User: The target is a leucine-rich repeat protein from Flavobacterium psychrophilum, possibly a single domain of it: MTSIGFSAFKSCTSLTSVTIPNSVTAIGEFAFGECTNLNLVNCYITTPLIIDGSVFLDVRISKARLNVPVGAEIAYEAARVWNRFKTISGSLLSNHSITL

The starting binder is a nanobody: EVQLVESGGGLVQPGGSLRLSCAASGVTSSNNYMGWFRQAPGKGREFVATHLIFGDRRRTNYADSVKGRFTISRDNAGNSVYLQMNSLRAEDTAVYYCLFVEYPGYDPLNFKHYWGQGTQVTVSS

Modelled complex:
Amino acid sequence: MTSIGFSAFKSCTSLTSVTIPNSVTAIGEFAFGECTNLNLVNCYITTPLIIDGSVFLDVRISKARLNVPVGAEIAYEAARVWNRFKTISGSLLSNHSITL
Amino acid sequence: EVQLVESGGGLVQPGGSLRLSCAASGVTSSNNYMGWFRQAPGKGREFVATHLIFGDRRRTNYADSVKGRFTISRDNAGNSVYLQMNSLRAEDTAVYYCLFVEYPGYDPLNFKHYWGQGTQVTVSS
Repeated sequence: MTSIGFSAFKSCTSLTSVTIPNSVTAIGEFAFGECTNLNLVNCYITTPLIIDGSVFLDVRISKARLNVPVGAEIAYEAARVWNRFKTISGSLLSNHSITL
Repeated sequence: EVQLVESGGGLVQPGGSLRLSCAASGVTSSNNYMGWFRQAPGKGREFVATHLIFGDRRRTNYADSVKGRFTISRDNAGNSVYLQMNSLRAEDTAVYYCLFVEYPGYDPLNFKHYWGQGTQVTVSS
């Protein structure tokens, strides 16, 4: 998946969490609009995408958690829209995690 | 080049305590992020705890599974990180890896990861 389209998950009220893979290069307007129960976003994108304010329209992101790749949280704290999340934690590892 | 030396792992009974240490050498930036991830056999590496130093900002984060039991701390120079692990459980058994992230040029988009070799923690009765 390289993009999340316009209104792709709009009004998905059963969605409590979402994972945005590091392959995503664009998020369309209203993509998660009216996901009123969304409280956790795991975003694997190292450099914050520039997104429209409507992406999370009517989502309580000021009460939601944003997890980002390790080291990226400073950039996300400066990124418009993303910086409205209650917490931003650099807790995610890339697909190339340490293995045996 | 940053190099990390971990210590403090071992065998301990449930309910016991251990203190992990990680010393970073070759550090050239005061802005950095240190922490601990762990990997149980057959599982992916998972977040445990981190401590950020960036300008005047100091922040700690903990995985939900360790909050209230584990405490992350740094030395005064900021080049060593410690993990005090209390009330240990069998599910805490893993190889614990020290993480160091530096921000060359103080650019939050330009960061490098360094990982230690790992230290084994085994919680068994």

Where do they meet?

Reply: The structures and binding outcomes here are all computed estimates, not measurements. Numbering runs sequentially along each chain, without an antibody scheme.

The site centers on the target's Val70 and Gly71, in a loop, and the helical stretch after them, including Glu73, Ile74, Ala75 and Glu77. The binder's CDR3 lies against Val70, Gly71, Ile74 and Ala75, while CDR2 covers Ile74 and pairs arginines with the glutamates. Tyr33 in CDR1 reaches Val70, Glu73 and Gly90, and framework residues meet Arg65, Ser91 and Leu93.

Each step changes the binder and is compared with the parent sequence, the best design so far.

User: With Arg59 swapped to Asn, would the binder hold the target more firmly?

Reply: No, it is predicted to hold about as firmly, and the parent stays. In CDR2, Arg59 forms salt bridges with the target's Glu73 and Glu77. Asn keeps just a hydrogen bond to Glu73, which suggests a neutral polar contact can suffice here.

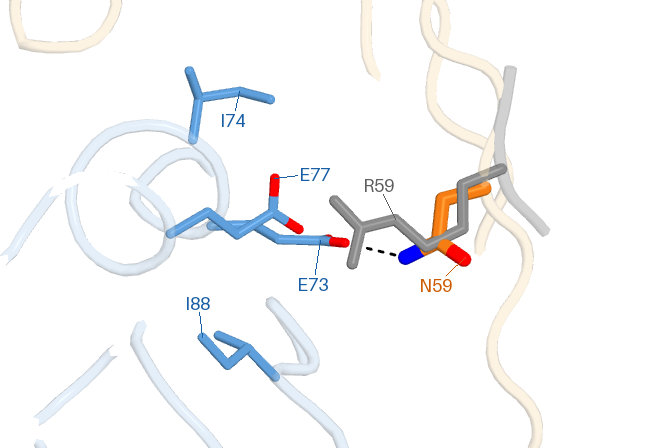
Arg59 to Asn near the target's Glu73 and Glu77, with the old side chain gray, the new one orange and target residues blue. Only one of the repeated predictions is pictured each time, with dashes for its possible hydrogen bonds; a bond that most other predictions lack is treated as absent in the text.

User: Real talk, is His113 to Asp bad news for binding?

Reply: No, the prediction is neutral, so the parent is unchanged. His113, in CDR3, rests on the target's Val70 and hydrogen-bonds to its backbone. Asp gives up both and only grazes Ser97, so those contacts seem dispensable.

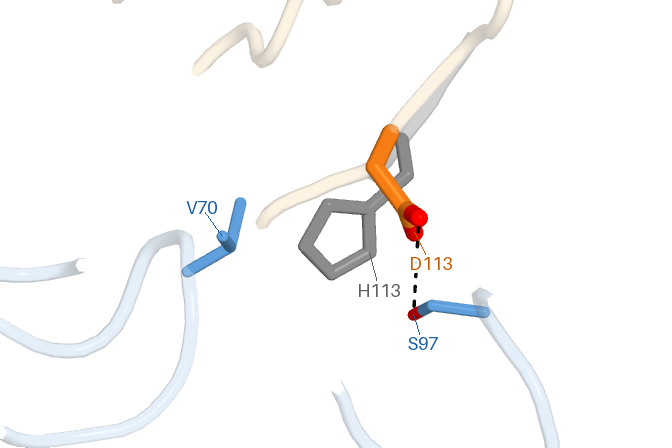
His113 to Asp, with the target's Val70 and Ser97.

User: Evaluate His113 to Glu against the parent sequence.

Reply: It probably outperforms the parent in the model, and becomes the new parent sequence. Glu hardly reaches the target's Val70. Meanwhile, the binder's Tyr33 trades its Glu73 contacts for a hydrogen bond to the Gly71 backbone, and Arg57 leaves Ile74. The gain may come from this rearrangement, since Glu's own contacts don't explain it.

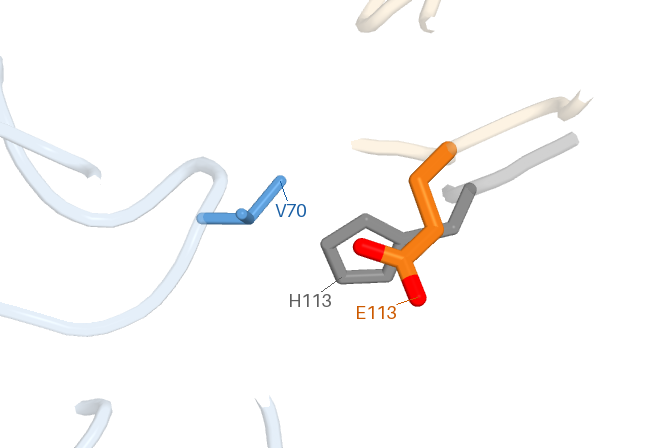
His113 to Glu beside the target's Val70.

User: If the Arg57 to Asn variant were built, would it beat the parent?

Reply: Probably not; it is predicted to fall short. Arg57 in CDR2 forms a salt bridge with the target's Glu77, which the shorter, uncharged Asn scarcely reaches. The binder's Tyr33 also shifts from Gly71 to Gly90. Length and positive charge likely both help here.

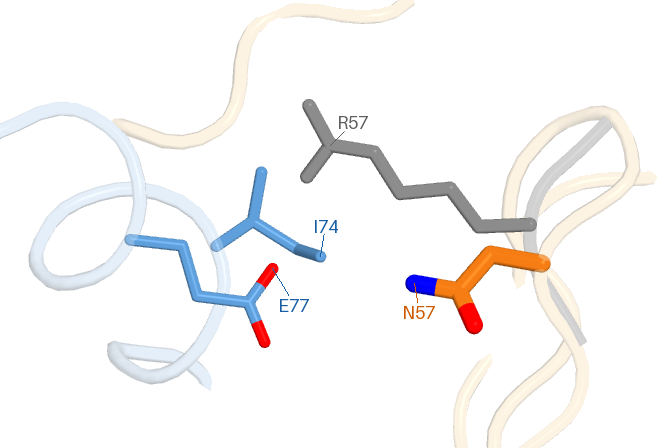
Arg57 to Asn, with the target's Ile74 and Glu77.

User: Tell me what Arg59 to Ile does to affinity.

Reply: It lowers the predicted affinity. Both salt bridges give way to faint contact with the target's Glu73 and Glu77, and the binder's Tyr33 leaves Val70 and Gly71 to bond with Glu73. Unlike Asn, Ile cannot hydrogen-bond to these acids through its side chain, which may explain the difference.

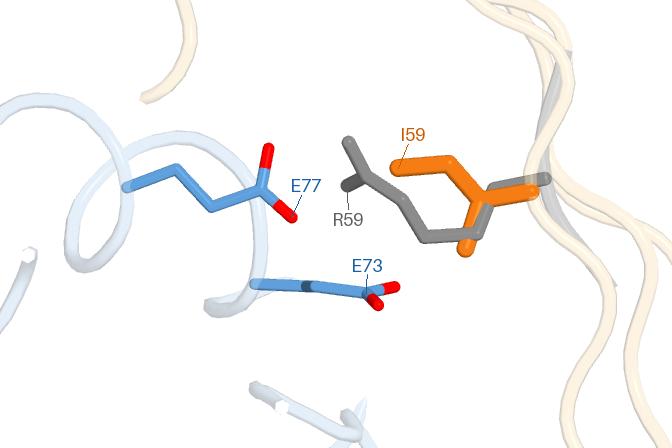
Arg59 to Ile facing the target's Glu73 and Glu77.

User: Determine whether binding rises after Leu52 to Phe together with Arg59 to Gln.

Reply: No, computed binding falls. Phe52 in CDR2 sits against the target's Ile74, as Leu does. Gln59 loses both glutamates and merely brushes Ile88 and Ser89, while the binder's Tyr33 picks up Glu73. The lost bridges are a plausible cause, but neither swap is isolated.

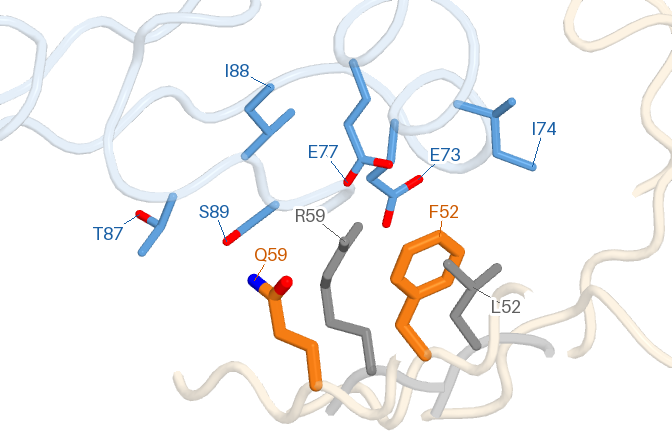
Leu52 to Phe and Arg59 to Gln, with the target's Glu73, Ile74, Glu77, Ile88 and Ser89.

User: Would Tyr103 to Ile give a firmer hold?

Reply: No, the predicted hold is far weaker. Tyr103 in CDR3 lies against the target's Gly71 and Ile74 and hydrogen-bonds to the Gly71 backbone. With Ile, the complex has no reliable arrangement, so there are no new contacts to read. Glycine leaves backbone exposed, which may suit a flat ring better than a branched chain.

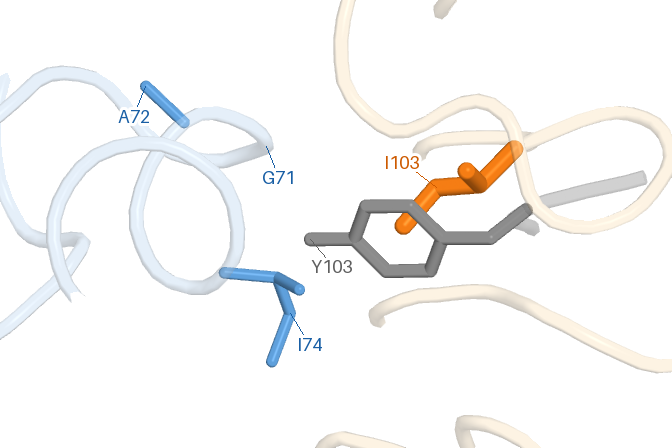
Tyr103 to Ile, with the target's Gly71, Ala72 and Ile74.

User: Is Glu113 to Trp bad news for binding?

Reply: Yes, modelled binding suffers. Trp restores the packing and backbone hydrogen bond at the target's Val70 and adds Ser97, while the binder's Phe111 gains Ala72. But Tyr33 drops its Gly71 bond and returns to Glu73, much as with His113. Extra contact here apparently doesn't make a better fit overall.

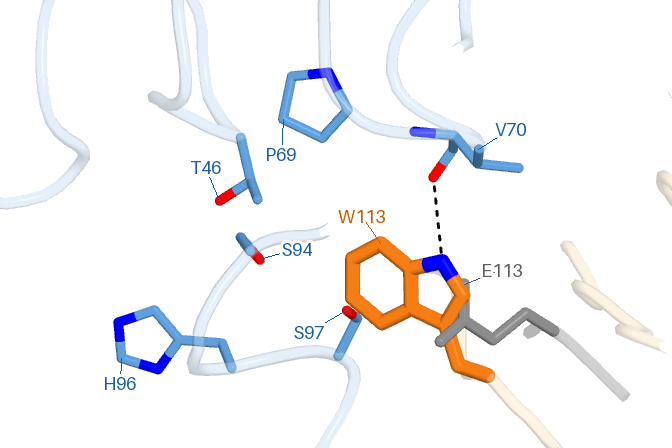
Glu113 to Trp, with the target's Val70, Ser94 and Ser97.

User: How does Phe54 to Val compare with the parent?

Reply: It probably matches the parent in the model, and Phe stays. Both side chains meet the target's Ile74 from CDR2, so a smaller hydrophobic group seems enough.

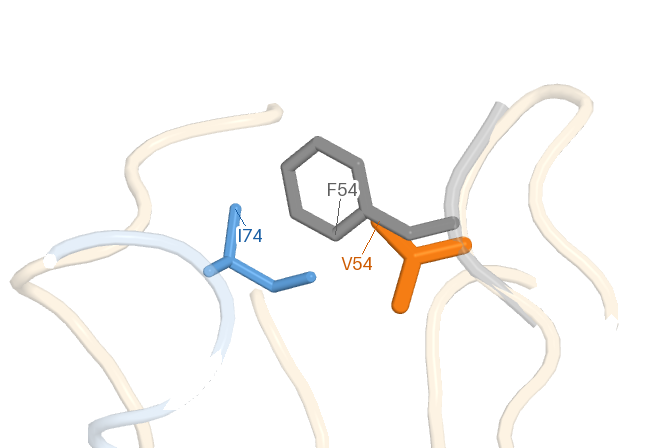
Phe54 to Val against the target's Ile74.

User: Assuming Pro108 to Ile were built, would it beat the parent?

Reply: Probably not; the model has it falling short. Either residue touches the target's Ile74 and Ala75, though the binder's Tyr33 now loses Val70. Proline restricts the backbone, so it may help shape CDR3 in a way Ile cannot.

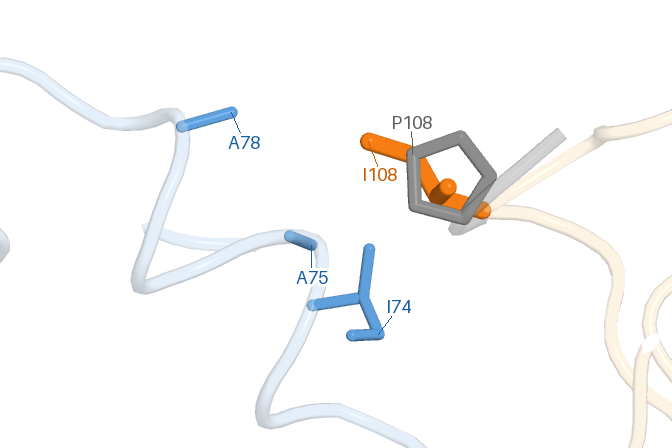
Pro108 to Ile, with the target's Ile74 and Ala75.

User: What does Tyr103 to Phe do to affinity?

Reply: It lowers the computed affinity. Phe keeps the target's Ile74 but loses both the hydrogen bond and the packing at Gly71. In this parent, the hydroxyl may help keep the ring in place.

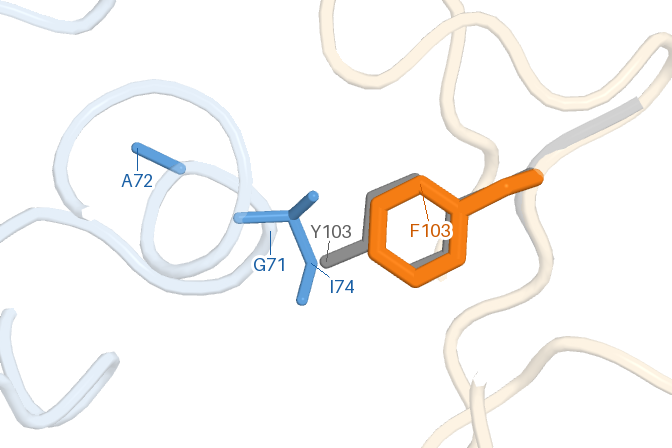
Tyr103 to Phe, with the target's Gly71, Ala72 and Ile74.

User: Does binding rise after Tyr33 to Ala?

Reply: Yes, it is predicted to rise, and this becomes the parent sequence. Tyr33 in CDR1 leans on the target's Val70 and Gly71 and bonds to the Gly71 backbone, whereas Ala only skims Glu73. The binder's Arg59 also loses its Glu73 bridge. Lost contacts don't explain a gain, but the bulky ring may have been crowding the interface.

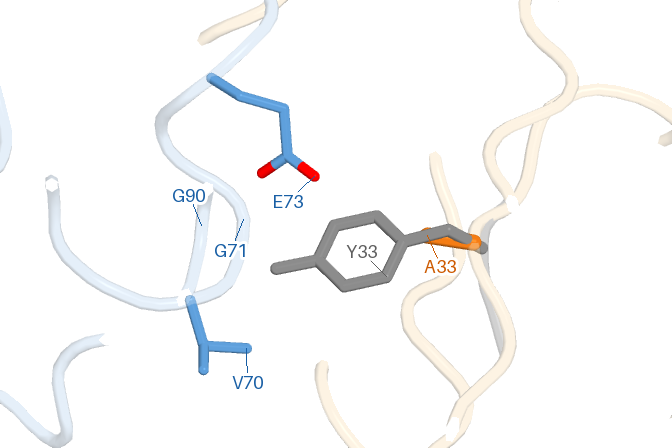
Tyr33 to Ala, with the target's Val70, Gly71, Glu73 and Gly90.

User: With Pro108 swapped to Trp, would the binder hold on more firmly?

Reply: No, less firmly, by prediction. Trp still meets the target's Ile74 and Ala75, and the binder's Thr50 and Val101 gain Val70, but neighboring Leu109 comes off Ala75. As with Ile, replacing proline may disturb the loop.

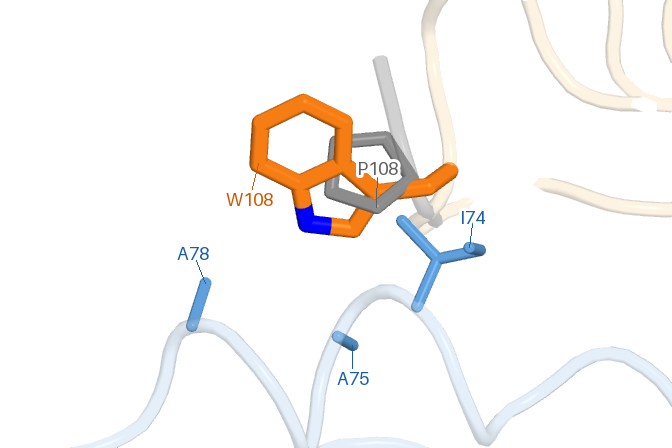
Pro108 to Trp, with the target's Ile74 and Ala75.

User: Real talk, is Leu99 to Ile plus Lys112 to Glu bad news?

Reply: No, good news: predicted binding rises, and both CDR3 swaps enter the parent sequence. Ile99 sits on the target's Val70 as Leu does, and position 112 makes no lasting target contact with either charge. The binder's Thr50 and Val101 now close on Val70, and Thr50 hydrogen-bonds to the Gly90 backbone. A snugger fit may be the reason, but neither swap can be credited alone.

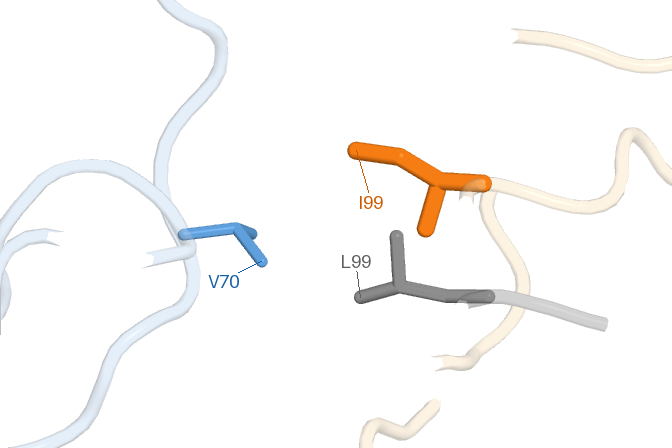
Leu99 to Ile beside the target's Val70.

User: Evaluate Glu113 to Asp against this parent.

Reply: It probably matches the parent in the model, so Glu stays. By now Glu113 hydrogen-bonds to the target's Ser94, which the shorter Asp hardly reaches. That bond seems to add little.

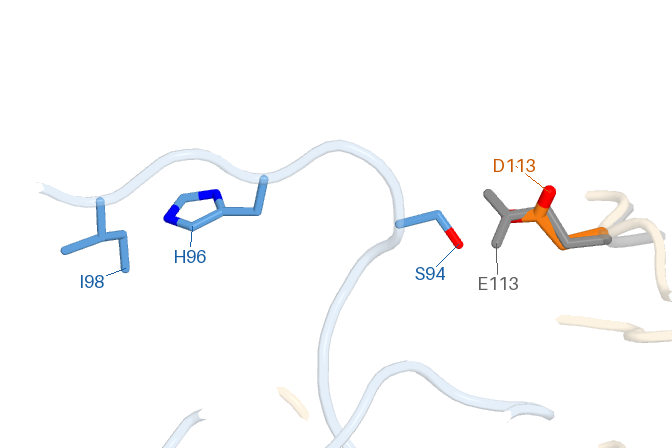
Glu113 to Asp, with the target's Ser94, His96 and Ile98.

User: If Thr50 to Ile were built, would it beat the parent?

Reply: Probably not; it is expected to fall short. Thr50 in CDR2 contacts the target's Val70 and bonds to the Gly90 backbone, while Ile is almost clear of both. The binder's Val101 also loses Val70, and Glu113 loses Ser94. This spot seems to suit a small side chain with a hydroxyl.

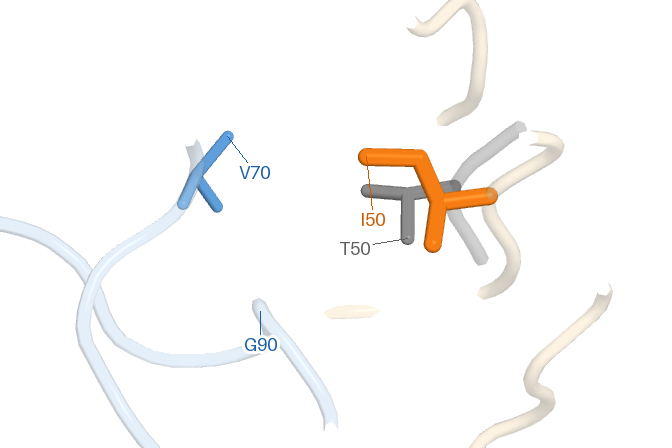
Thr50 to Ile, with the target's Val70 and Gly90.

User: Tell me what Tyr103 to Phe does to affinity in the current parent.

Reply: It leaves predicted affinity about unchanged, and Tyr stays. The hydrogen bond goes, and the binder's Leu109 loses the target's Ala75, but this time the ring remains on Gly71. The hydroxyl may matter less when the ring stays seated without it.

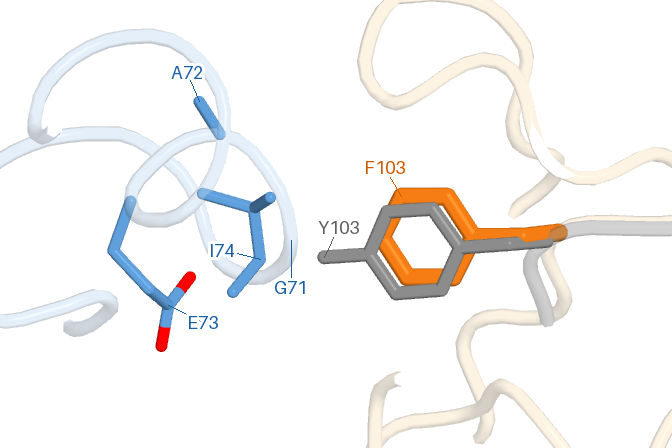
Tyr103 to Phe, with the target's Gly71 through Ile74.

User: Determine whether binding rises after Tyr103 to Phe together with Leu109 to His.

Reply: No, computed binding falls sharply. Phe103 again rests on the target's Gly71 without the hydrogen bond. Leu109 in CDR3 touches Thr47 and Ala75, and His keeps only Ala75. Since Phe alone is neutral in this parent, His109 or the combination is implicated, perhaps because a polar ring suits this patch poorly.

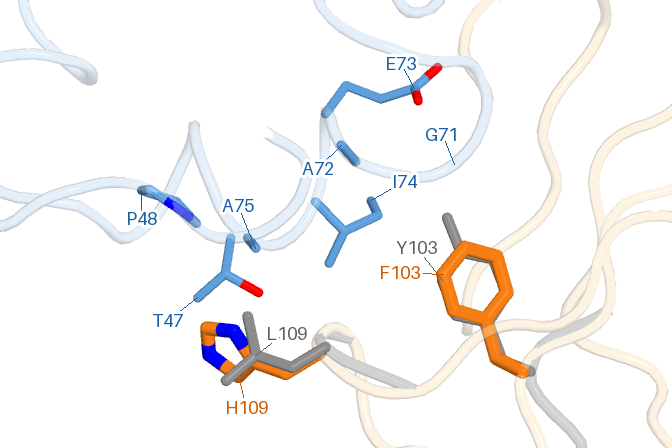
Tyr103 to Phe and Leu109 to His, with the target's Thr47, Gly71 and Ala75.

User: Would Phe54 to Met together with Tyr103 to Thr give a firmer hold?

Reply: No, the modelled hold is weaker. Met54 keeps the target's Ile74, and Thr103 touches Gly71 without bonding to it. The whole binder shifts: its Arg59 gains Glu73 and Ile74, and Asn61 bonds to Glu73, but Arg57 loses Glu77, Ile99 loses Val70 and Pro108 loses Ile74. Removing the ring at 103 may contribute, though the swaps aren't separated.

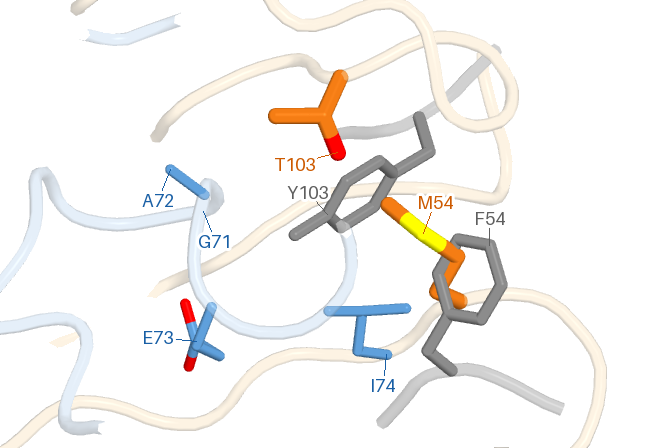
Phe54 to Met and Tyr103 to Thr, with the target's Gly71 through Ile74.

User: Which design comes out best overall?

Reply: The one carrying Tyr33 to Ala, Leu99 to Ile, Lys112 to Glu and His113 to Glu. It is predicted to bind far better than the start, with a confidently modelled interface.

Its sequence is: EVQLVESGGGLVQPGGSLRLSCAASGVTSSNNAMGWFRQAPGKGREFVATHLIFGDRRRTNYADSVKGRFTISRDNAGNSVYLQMNSLRAEDTAVYYCIFVEYPGYDPLNFEEYWGQGTQVTVSS

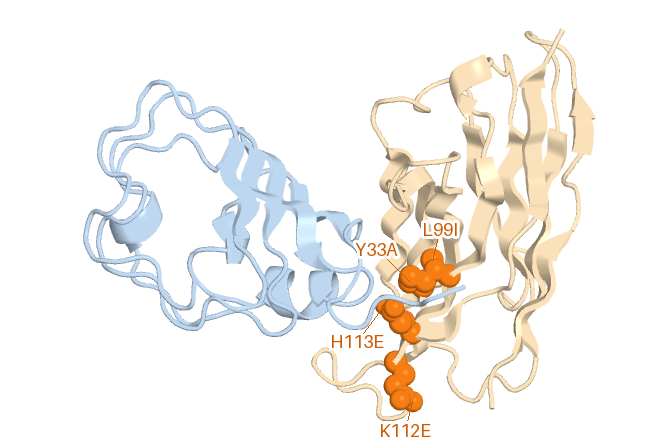
The whole final complex, with the target pale blue, the binder pale orange and side chains that differ from the start as orange spheres.

User: So what does this target want from a binder?

Reply: The predictions favor close, uncrowded packing around the target's Val70, supplied by the binder's Phe37, Thr50, Ile99 and Val101. They prefer Ala to Tyr at 33, and Thr to Ile at 50, where the hydroxyl can reach the Gly90 backbone.

In CDR3, they favor an aromatic ring at 103 over the target's Gly71, with Tyr the most dependable, Pro108 against Ile74 and Ala75, and Leu109 against Thr47 and Ala75. Position 113 does well with Glu, or Asp in the later parent. The accompanying Glu112 is never assessed alone.

In CDR2, they favor hydrophobic cover for the target's Ile74 from 52 and 54, where Val serves as well as Phe54. Arg57 should pair with Glu77, and 59 should reach a glutamate, as Arg or Asn does.

The binder's Phe111 on Thr46, Gly71 and Ala72 persists without being varied. So do the framework contacts: Phe37, Arg45 and Trp115 on Leu93, Phe47 on Ser91, and Asp64 with Arg65.

The predictions argue against Asn at 57, Ile at 59 or 103, Ile or Trp at 108, Trp at 113, and His109 alongside Phe103. They favor judging the whole fit, since added contacts can accompany weaker modelled binding and lost ones can accompany stronger.